# Antibody Fv variants against a long-chain acyl-CoA synthetase

The surface covered by the binder combined acidic loops, a short strand and the faces of several helices on a eumetazoan long-chain acyl-CoA synthetase, possibly a single domain of the enzyme. The binder was an antibody Fv. All structures and binding effects described here, however plausible, were computed and not measured.

Target sequence: MVHQVYVHGDSKKSCLIAVVVPELHPVEQWADKNGVQGDMESFCTNEKVKKTILDQMIAEGKKEQLKSFEQVKAITLIPEIFTVENGLLTPTLKFKRPALKIRFKQTFEDLYSTVPE

Starting design: VH: EVQLQESGPSLVKPSQTLSLTCSVTGDSVTSGYWSWIRKFPGNKLEYMGYISKKGKTYYHPSLKSRISITRDTSKNQYYLQLNSVTTEDTATYYCASRNLRVWGAGTTVTVSS VL: DIVLTQSPATLSVTPGDSVSLSCRASQSLTIFLHWYQQKSHESPRLLIKYASVLESGIPSRFSGSGSGTDFTLSINSVETEDFGMYFCQQSYNNLLTFGGGTKLEIK

Predicted complex (target, then binder):
Amino acid sequence: MVHQVYVHGDSKKSCLIAVVVPELHPVEQWADKNGVQGDMESFCTNEKVKKTILDQMIAEGKKEQLKSFEQVKAITLIPEIFTVENGLLTPTLKFKRPALKIRFKQTFEDLYSTVPE
Amino acid sequence: EVQLQESGPSLVKPSQTLSLTCSVTGDSVTSGYWSWIRKFPGNKLEYMGYISKKGKTYYHPSLKSRISITRDTSKNQYYLQLNSVTTEDTATYYCASRNLRVWGAGTTVTVSS
Amino acid sequence: DIVLTQSPATLSVTPGDSVSLSCRASQSLTIFLHWYQQKSHESPRLLIKYASVLESGIPSRFSGSGSGTDFTLSINSVETEDFGMYFCQQSYNNLLTFGGGTKLEIK
Repeated sequence: MVHQVYVHGDSKKSCLIAVVVPELHPVEQWADKNGVQGDMESFCTNEKVKKTILDQMIAEGKKEQLKSFEQVKAITLIPEIFTVENGLLTPTLKFKRPALKIRFKQTFEDLYSTVPE
Repeated sequence: EVQLQESGPSLVKPSQTLSLTCSVTGDSVTSGYWSWIRKFPGNKLEYMGYISKKGKTYYHPSLKSRISITRDTSKNQYYLQLNSVTTEDTATYYCASRNLRVWGAGTTVTVSS
Repeated sequence: DIVLTQSPATLSVTPGDSVSLSCRASQSLTIFLHWYQQKSHESPRLLIKYASVLESGIPSRFSGSGSGTDFTLSINSVETEDFGMYFCQQSYNNLLTFGGGTKLEIK
């Protein structure tokens, strides 16, 4: 259900957080089975979609035997992909971390406020 | 390229039903979410509601008793009906994609005797 | 309803001035706040999406900032074509709402 993910960490925090771009078709299939109506925009603000994606990410992390401080504990969903054109990827399709930190600064602060220390 | 065009009467009498058509080109009316928005004199914008890919509707709570949004897949059009209009319904009406990235040109409707 | 409060209601400026327009939300939107321009006799035009992302084809003198409840649209060196109405719009829930608008006019 995930198309792109940017994982963010703060050396002063005990966990990771992420900005996630969902993959439309898997989310639509899940939404149909679960009676959720929407488009990508509304899916990104739907708490059931967010919980489902986060639970899948946590389960995958446990499958890989990640420690608690290596696990993603909170996410936000965004409907727009990261690209070279929007300044979030380099021409070699790598994350521009400084640009992402600026773009999502408040989002990261908000996400960490929802996670127990 | 998706294009939207409103059509319908420019004058409606109080207590009548306002009926508008949006013609969709460049996409199927069943492939997207389609909405109606209106702009009152004085530049206040109001989101009226949408029709989903599957034909389900969502309406502004204040309009729920009077509004209907429908579609005709064979004509690739969707429609606004607003019942029991008053002079307070005088506005410019726009069709738009639900994410408001694509807008029609707008049509001004005056409700007057 | 999520209420969006725009200020000021009117800005009178000379071309070349830089301006900032404010939008305040009645609850956190996270980043789900967008900015539109509407000139006379035109439909609204998207400028900024998701608080800070410049829409393709929009001049770089436009920028957006903020998240949560406080958002700002900035225009660096206003041009004559920029005069008109500016609206913020939230997409945090299904009932999309708009701010009351800021009119940018020539001094």

Residues are numbered sequentially along each chain, not by an antibody convention. Binder residues are labelled VH or VL, and unlabelled residues belong to the target.

## The VL face over Thr45, Pro79 and Glu80

With VL Tyr92 to Arg, in CDR-L3, predicted affinity was lower than that of the starting design. The tyrosine had rested against helical Thr45 and hydrogen-bonded to it through a backbone contact. The variant could not be placed reliably, but a flexible, charged chain was probably a poor replacement for the ring.

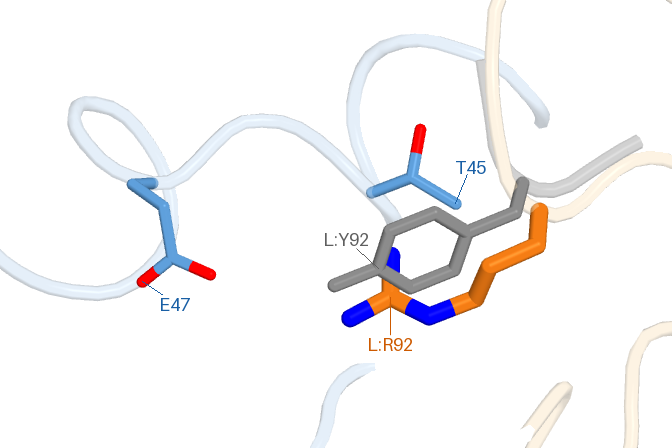
VL Tyr92 to Arg near Thr45 and Glu47, with the old side chain in gray, the new one in orange and target residues in blue. The close-ups each come from a single predicted structure, whose polar contacts are dashed; the text goes by what most predictions agree on, which may be fewer bonds.

VL Lys49 to Leu impaired predicted binding. This framework lysine had lain along Glu80 and formed a salt bridge with it. No dependable pose emerged, though leucine evidently had no charge to offer the carboxylate.

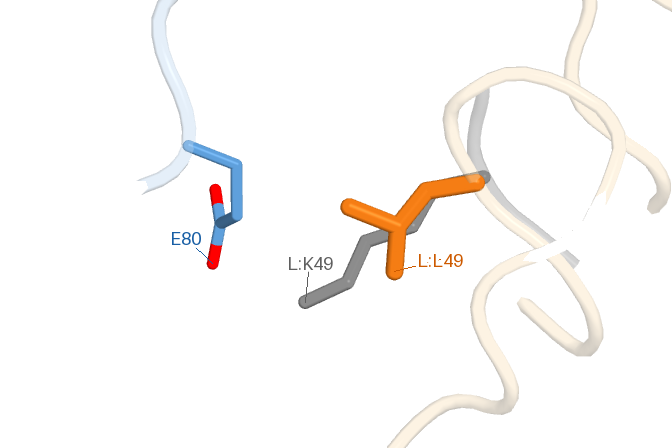
VL Lys49 to Leu, shown with Glu80.

VL Phe32 to Pro, in CDR-L1, gave a binder predicted to be looser than the starting design. The phenyl ring had covered Cys44, Thr45 and Pro79, spanning a helix and a loop. The variant's position was uncertain, but proline probably lacked the reach to cover that patch.

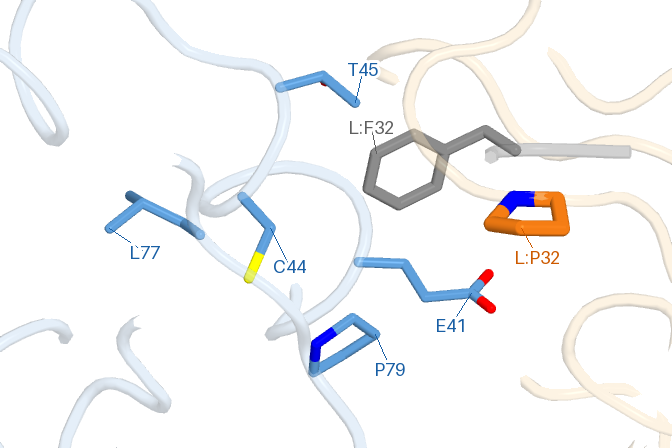
VL Phe32 to Pro among Glu41, Cys44, Thr45, Leu77 and Pro79.

## CDR-H2 and the Gln37 loop

The computed verdict on VH Ser52 to Leu was essentially unchanged binding. Serine had made no consistent contact, whereas leucine lay against Gln37 and Gly38, and VH Lys56 also came to rest on Gln37. Added contact with this polar loop apparently brought no net benefit, and the substitution was not kept.

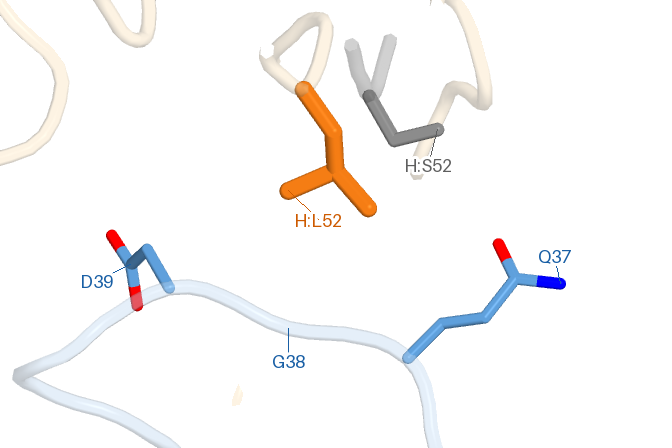
VH Ser52 to Leu beside Gln37, Gly38 and Asp39.

## The aromatic residues around Pro79

VL Tyr50 to Asn, in CDR-L2, reduced predicted binding. Tyrosine had hydrogen-bonded to Glu41 while lying against Glu41, Pro79 and Glu80. The model did not settle on a pose. Asparagine can donate hydrogen bonds, but it was probably too short to fill both roles.

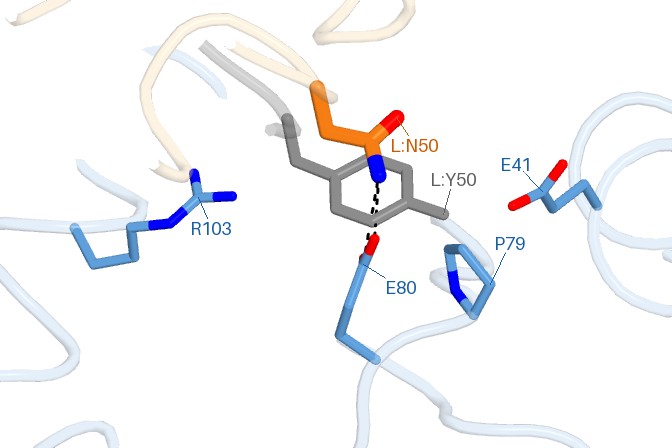
VL Tyr50 to Asn with Glu41, Pro79, Glu80 and Arg103.

The binder was next changed by VL Phe32 to Leu, and the predicted consequence was impairment. No reliable placement was found. Leucine retained the nonpolar character of the ring that had covered Cys44, Thr45 and Pro79, so hydrophobicity alone seemed insufficient.

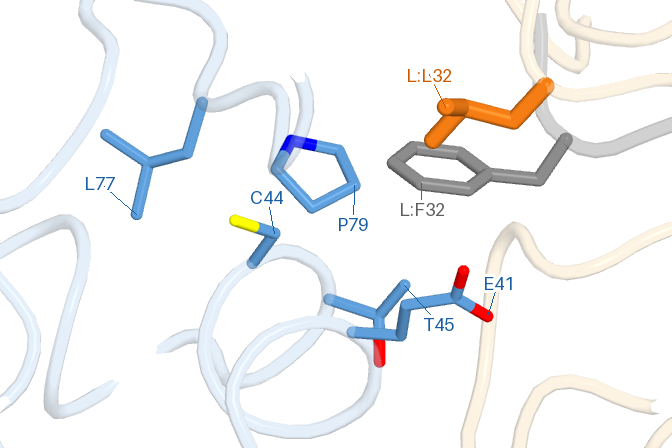
VL Phe32 to Leu with Glu41, Cys44, Thr45, Leu77 and Pro79.

The VL Phe32 to Val variant also had lower predicted affinity than the starting design, and its pose was unresolved. Together, the proline, leucine and valine results suggested that this patch needed a broad, flat ring.

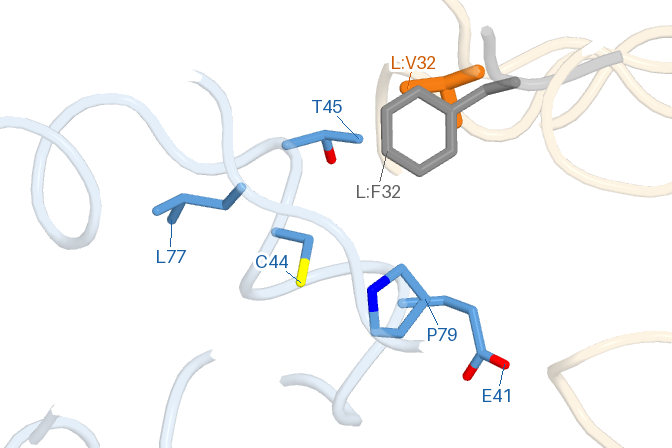
VL Phe32 to Val with Glu41, Cys44, Thr45, Leu77 and Pro79.

## CDR-H3 and CDR-L3 at Asp39 and Glu41

VH Arg98 to Ser, in CDR-H3, impaired modelled binding. Arginine had formed a salt bridge with Asp39. The variant gave no trustworthy arrangement, but a short, neutral side chain was unlikely to serve this acidic loop as well.

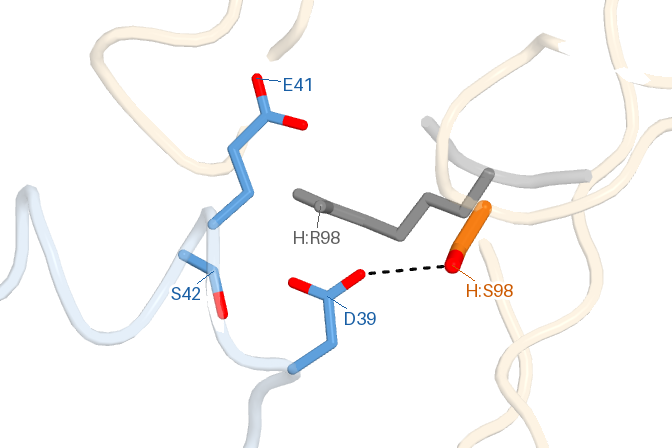
VH Arg98 to Ser near Asp39, Glu41 and Ser42.

VL Leu96 to Tyr, in CDR-L3, produced a predicted tighter binder and became the best design so far. Leucine had had no stable contact, and tyrosine only grazed Glu41. Elsewhere, Arg103 gained a hydrogen bond with VL Ser52 and a backbone hydrogen bond with VL Tyr50, while the salt bridge from VH Arg98 to Asp39 was lost. The benefit may therefore have come from a small shift in how the Fv sat.

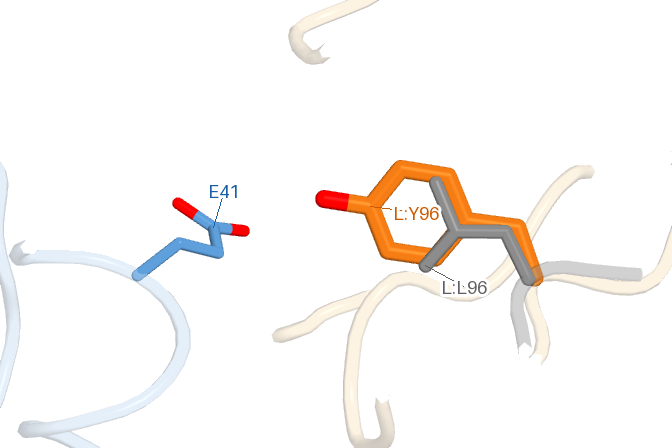
VL Leu96 to Tyr beside Glu41.

For VL Ser91 to Lys, also in CDR-L3, the computed verdict was greatly reduced binding relative to the best design so far. Serine had sat against Glu41 and hydrogen-bonded to it. The variant could not be positioned with confidence. Despite its complementary charge, lysine was probably too long for a site suited to a small hydroxyl.

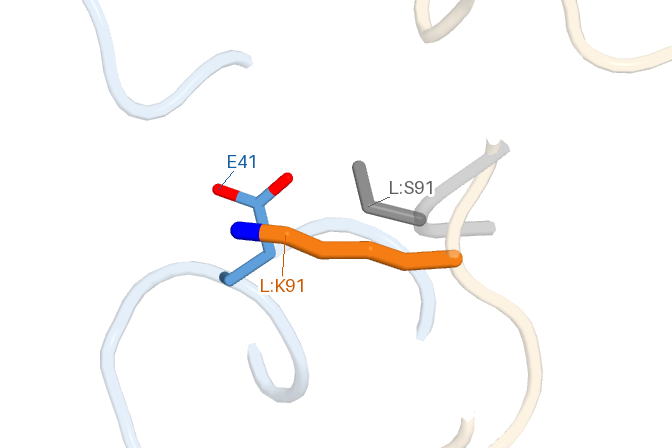
VL Ser91 to Lys with Glu41, the variant laid onto the earlier design's pose.

## CDR-L2 between Glu41 and Arg103

VL Tyr50 to Lys sharply reduced predicted binding. The tyrosine had engaged Glu41, Pro79 and Glu80, and by this stage also Arg103. No clear pose was obtained. Even between two glutamates, a positive charge apparently could not stand in for the ring and its hydroxyl.

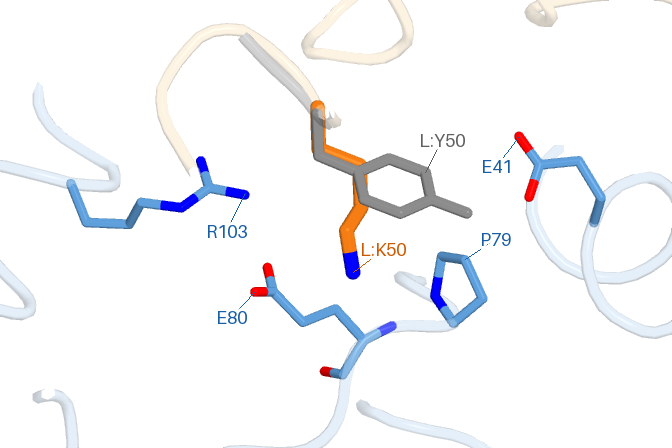
VL Tyr50 to Lys with Glu41, Pro79, Glu80 and Arg103, the variant laid onto the earlier design's pose.

The binder was then changed by VL Ser52 to Asn, and enhanced binding was predicted. Serine had hydrogen-bonded to Arg103. Asparagine bonded to that residue's backbone instead, and the backbone hydrogen bond between VL Tyr50 and Arg103 disappeared. The longer amide may have offered better geometry, although the contacts did not clearly explain the gain. It was carried forward with VL Tyr96.

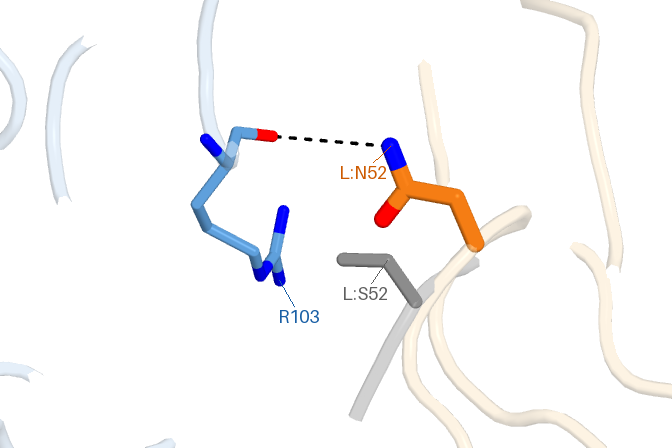
VL Ser52 to Asn beside Arg103.

## CDR-L3 and CDR-L2 around the Glu41 helix

With VL Asn94 to Gln, in CDR-L3, predicted affinity was about the same as that of the best design so far. Asparagine had brushed Ser42, and the longer glutamine brushed Gln37 and Gly38 as well. These contacts were probably too light to matter, and asparagine was retained.

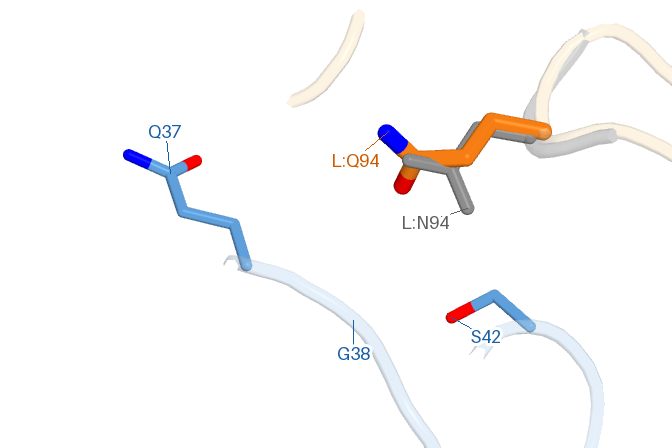
VL Asn94 to Gln near Gln37, Gly38 and Ser42.

VL Ser91 to Ala severely impaired predicted binding. The hydrogen bond to Glu41 was gone, and alanine made only glancing contact with Glu41 and Thr45. Because this substitution removed just the hydroxyl, it suggested that small size was not enough and that Glu41 needed a donor here.

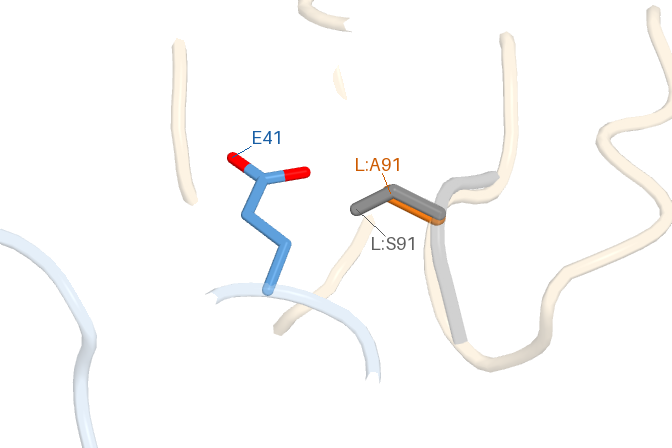
VL Ser91 to Ala beside Glu41.

VL Tyr50 to Ile gave a binder predicted to be far looser than the best design so far, with no convincing pose. Isoleucine could not hydrogen-bond to Glu41, and its branched shape probably fitted poorly over Pro79 and Glu80. Polar, charged and aliphatic replacements had thus all fallen short of tyrosine.

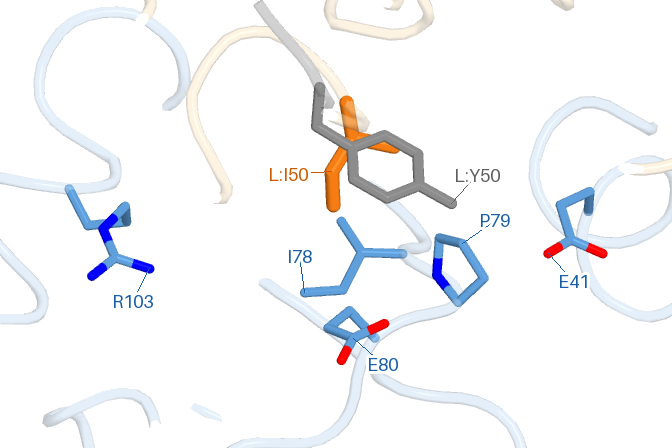
VL Tyr50 to Ile with Glu41, Ile78, Pro79, Glu80 and Arg103.

## CDR-L1 at Ile78 and CDR-L3 at Glu41

The computed verdict on VL Ile31 to Phe, in CDR-L1, was improved binding. Isoleucine had only skimmed Ile78, Arg103 and Thr107, whereas phenylalanine packed against Ile78 on the strand. The larger ring probably turned loose proximity into useful hydrophobic contact. It joined VL Tyr96 and VL Asn52 in the best design so far.

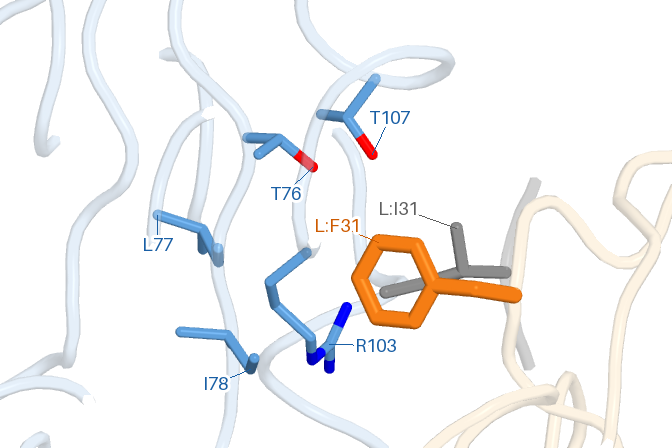
VL Ile31 to Phe with Thr76, Leu77, Ile78, Arg103 and Thr107.

VL Ser91 to Ala, now made alongside VL Phe31, reduced predicted binding, though less steeply than before. Alanine stayed against Glu41 without the hydrogen bond, while VL His34 and VL Tyr96 each gained one to that glutamate. These donors may have partly compensated, but serine was retained.

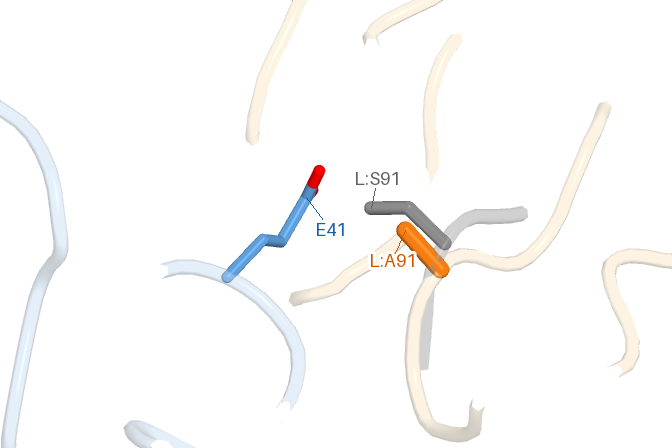
VL Ser91 to Ala, shown with Glu41.

## The whole interface

The best design overall carried three VL substitutions: Ile31 to Phe, Ser52 to Asn and Leu96 to Tyr. Its predicted binding was far better than that of the starting design, with moderate confidence in the modelled interface.

Final design: VH: EVQLQESGPSLVKPSQTLSLTCSVTGDSVTSGYWSWIRKFPGNKLEYMGYISKKGKTYYHPSLKSRISITRDTSKNQYYLQLNSVTTEDTATYYCASRNLRVWGAGTTVTVSS VL: DIVLTQSPATLSVTPGDSVSLSCRASQSLTFFLHWYQQKSHESPRLLIKYANVLESGIPSRFSGSGSGTDFTLSINSVETEDFGMYFCQQSYNNLYTFGGGTKLEIK

In this model, the salt bridge from VH Arg98 to Asp39 was present again, and VH Lys53 and VH Lys54 paired with Glu28 and Asp32. Neither VL Asn52 nor VL Tyr96 showed a firm target contact, so the basis of their benefit remained uncertain.

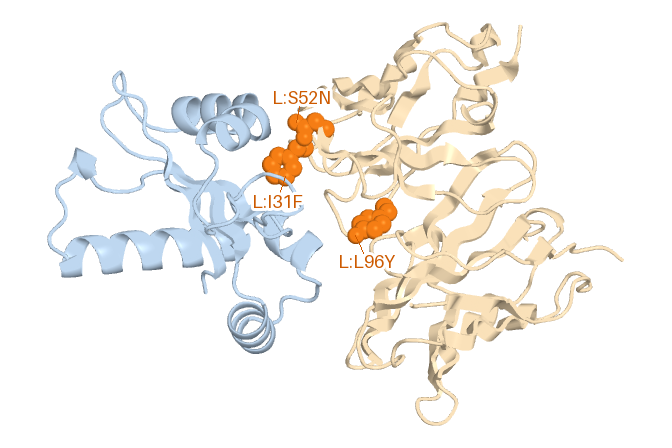
The whole final complex, with the target in pale blue, the binder in pale orange and the side chains that differ from the start as orange spheres.

## What the target wants from a binder

The predictions favored an aromatic VL face, with Phe31 on the target's Ile78, Phe32 across Cys44, Thr45 and Pro79, Tyr50 over Glu41, Pro79 and Glu80, and Tyr92 on Thr45. Glu41 was best served by hydroxyl donors, a small one at VL Ser91 and an aromatic one at VL Tyr50. The acidic loops favored positive partners, VL Lys49 for Glu80 and VH Arg98 for Asp39. Tyrosine at VL position 96 and asparagine at VL position 52 were also preferred.

The predictions argued against trading the rings at VL positions 32, 50 and 92 for nonaromatic side chains, removing those salt-bridging charges, or replacing the Glu41 donors with lysine or nonpolar residues. Longer side chains reaching toward Gln37 and Gly38 brought no expected gain.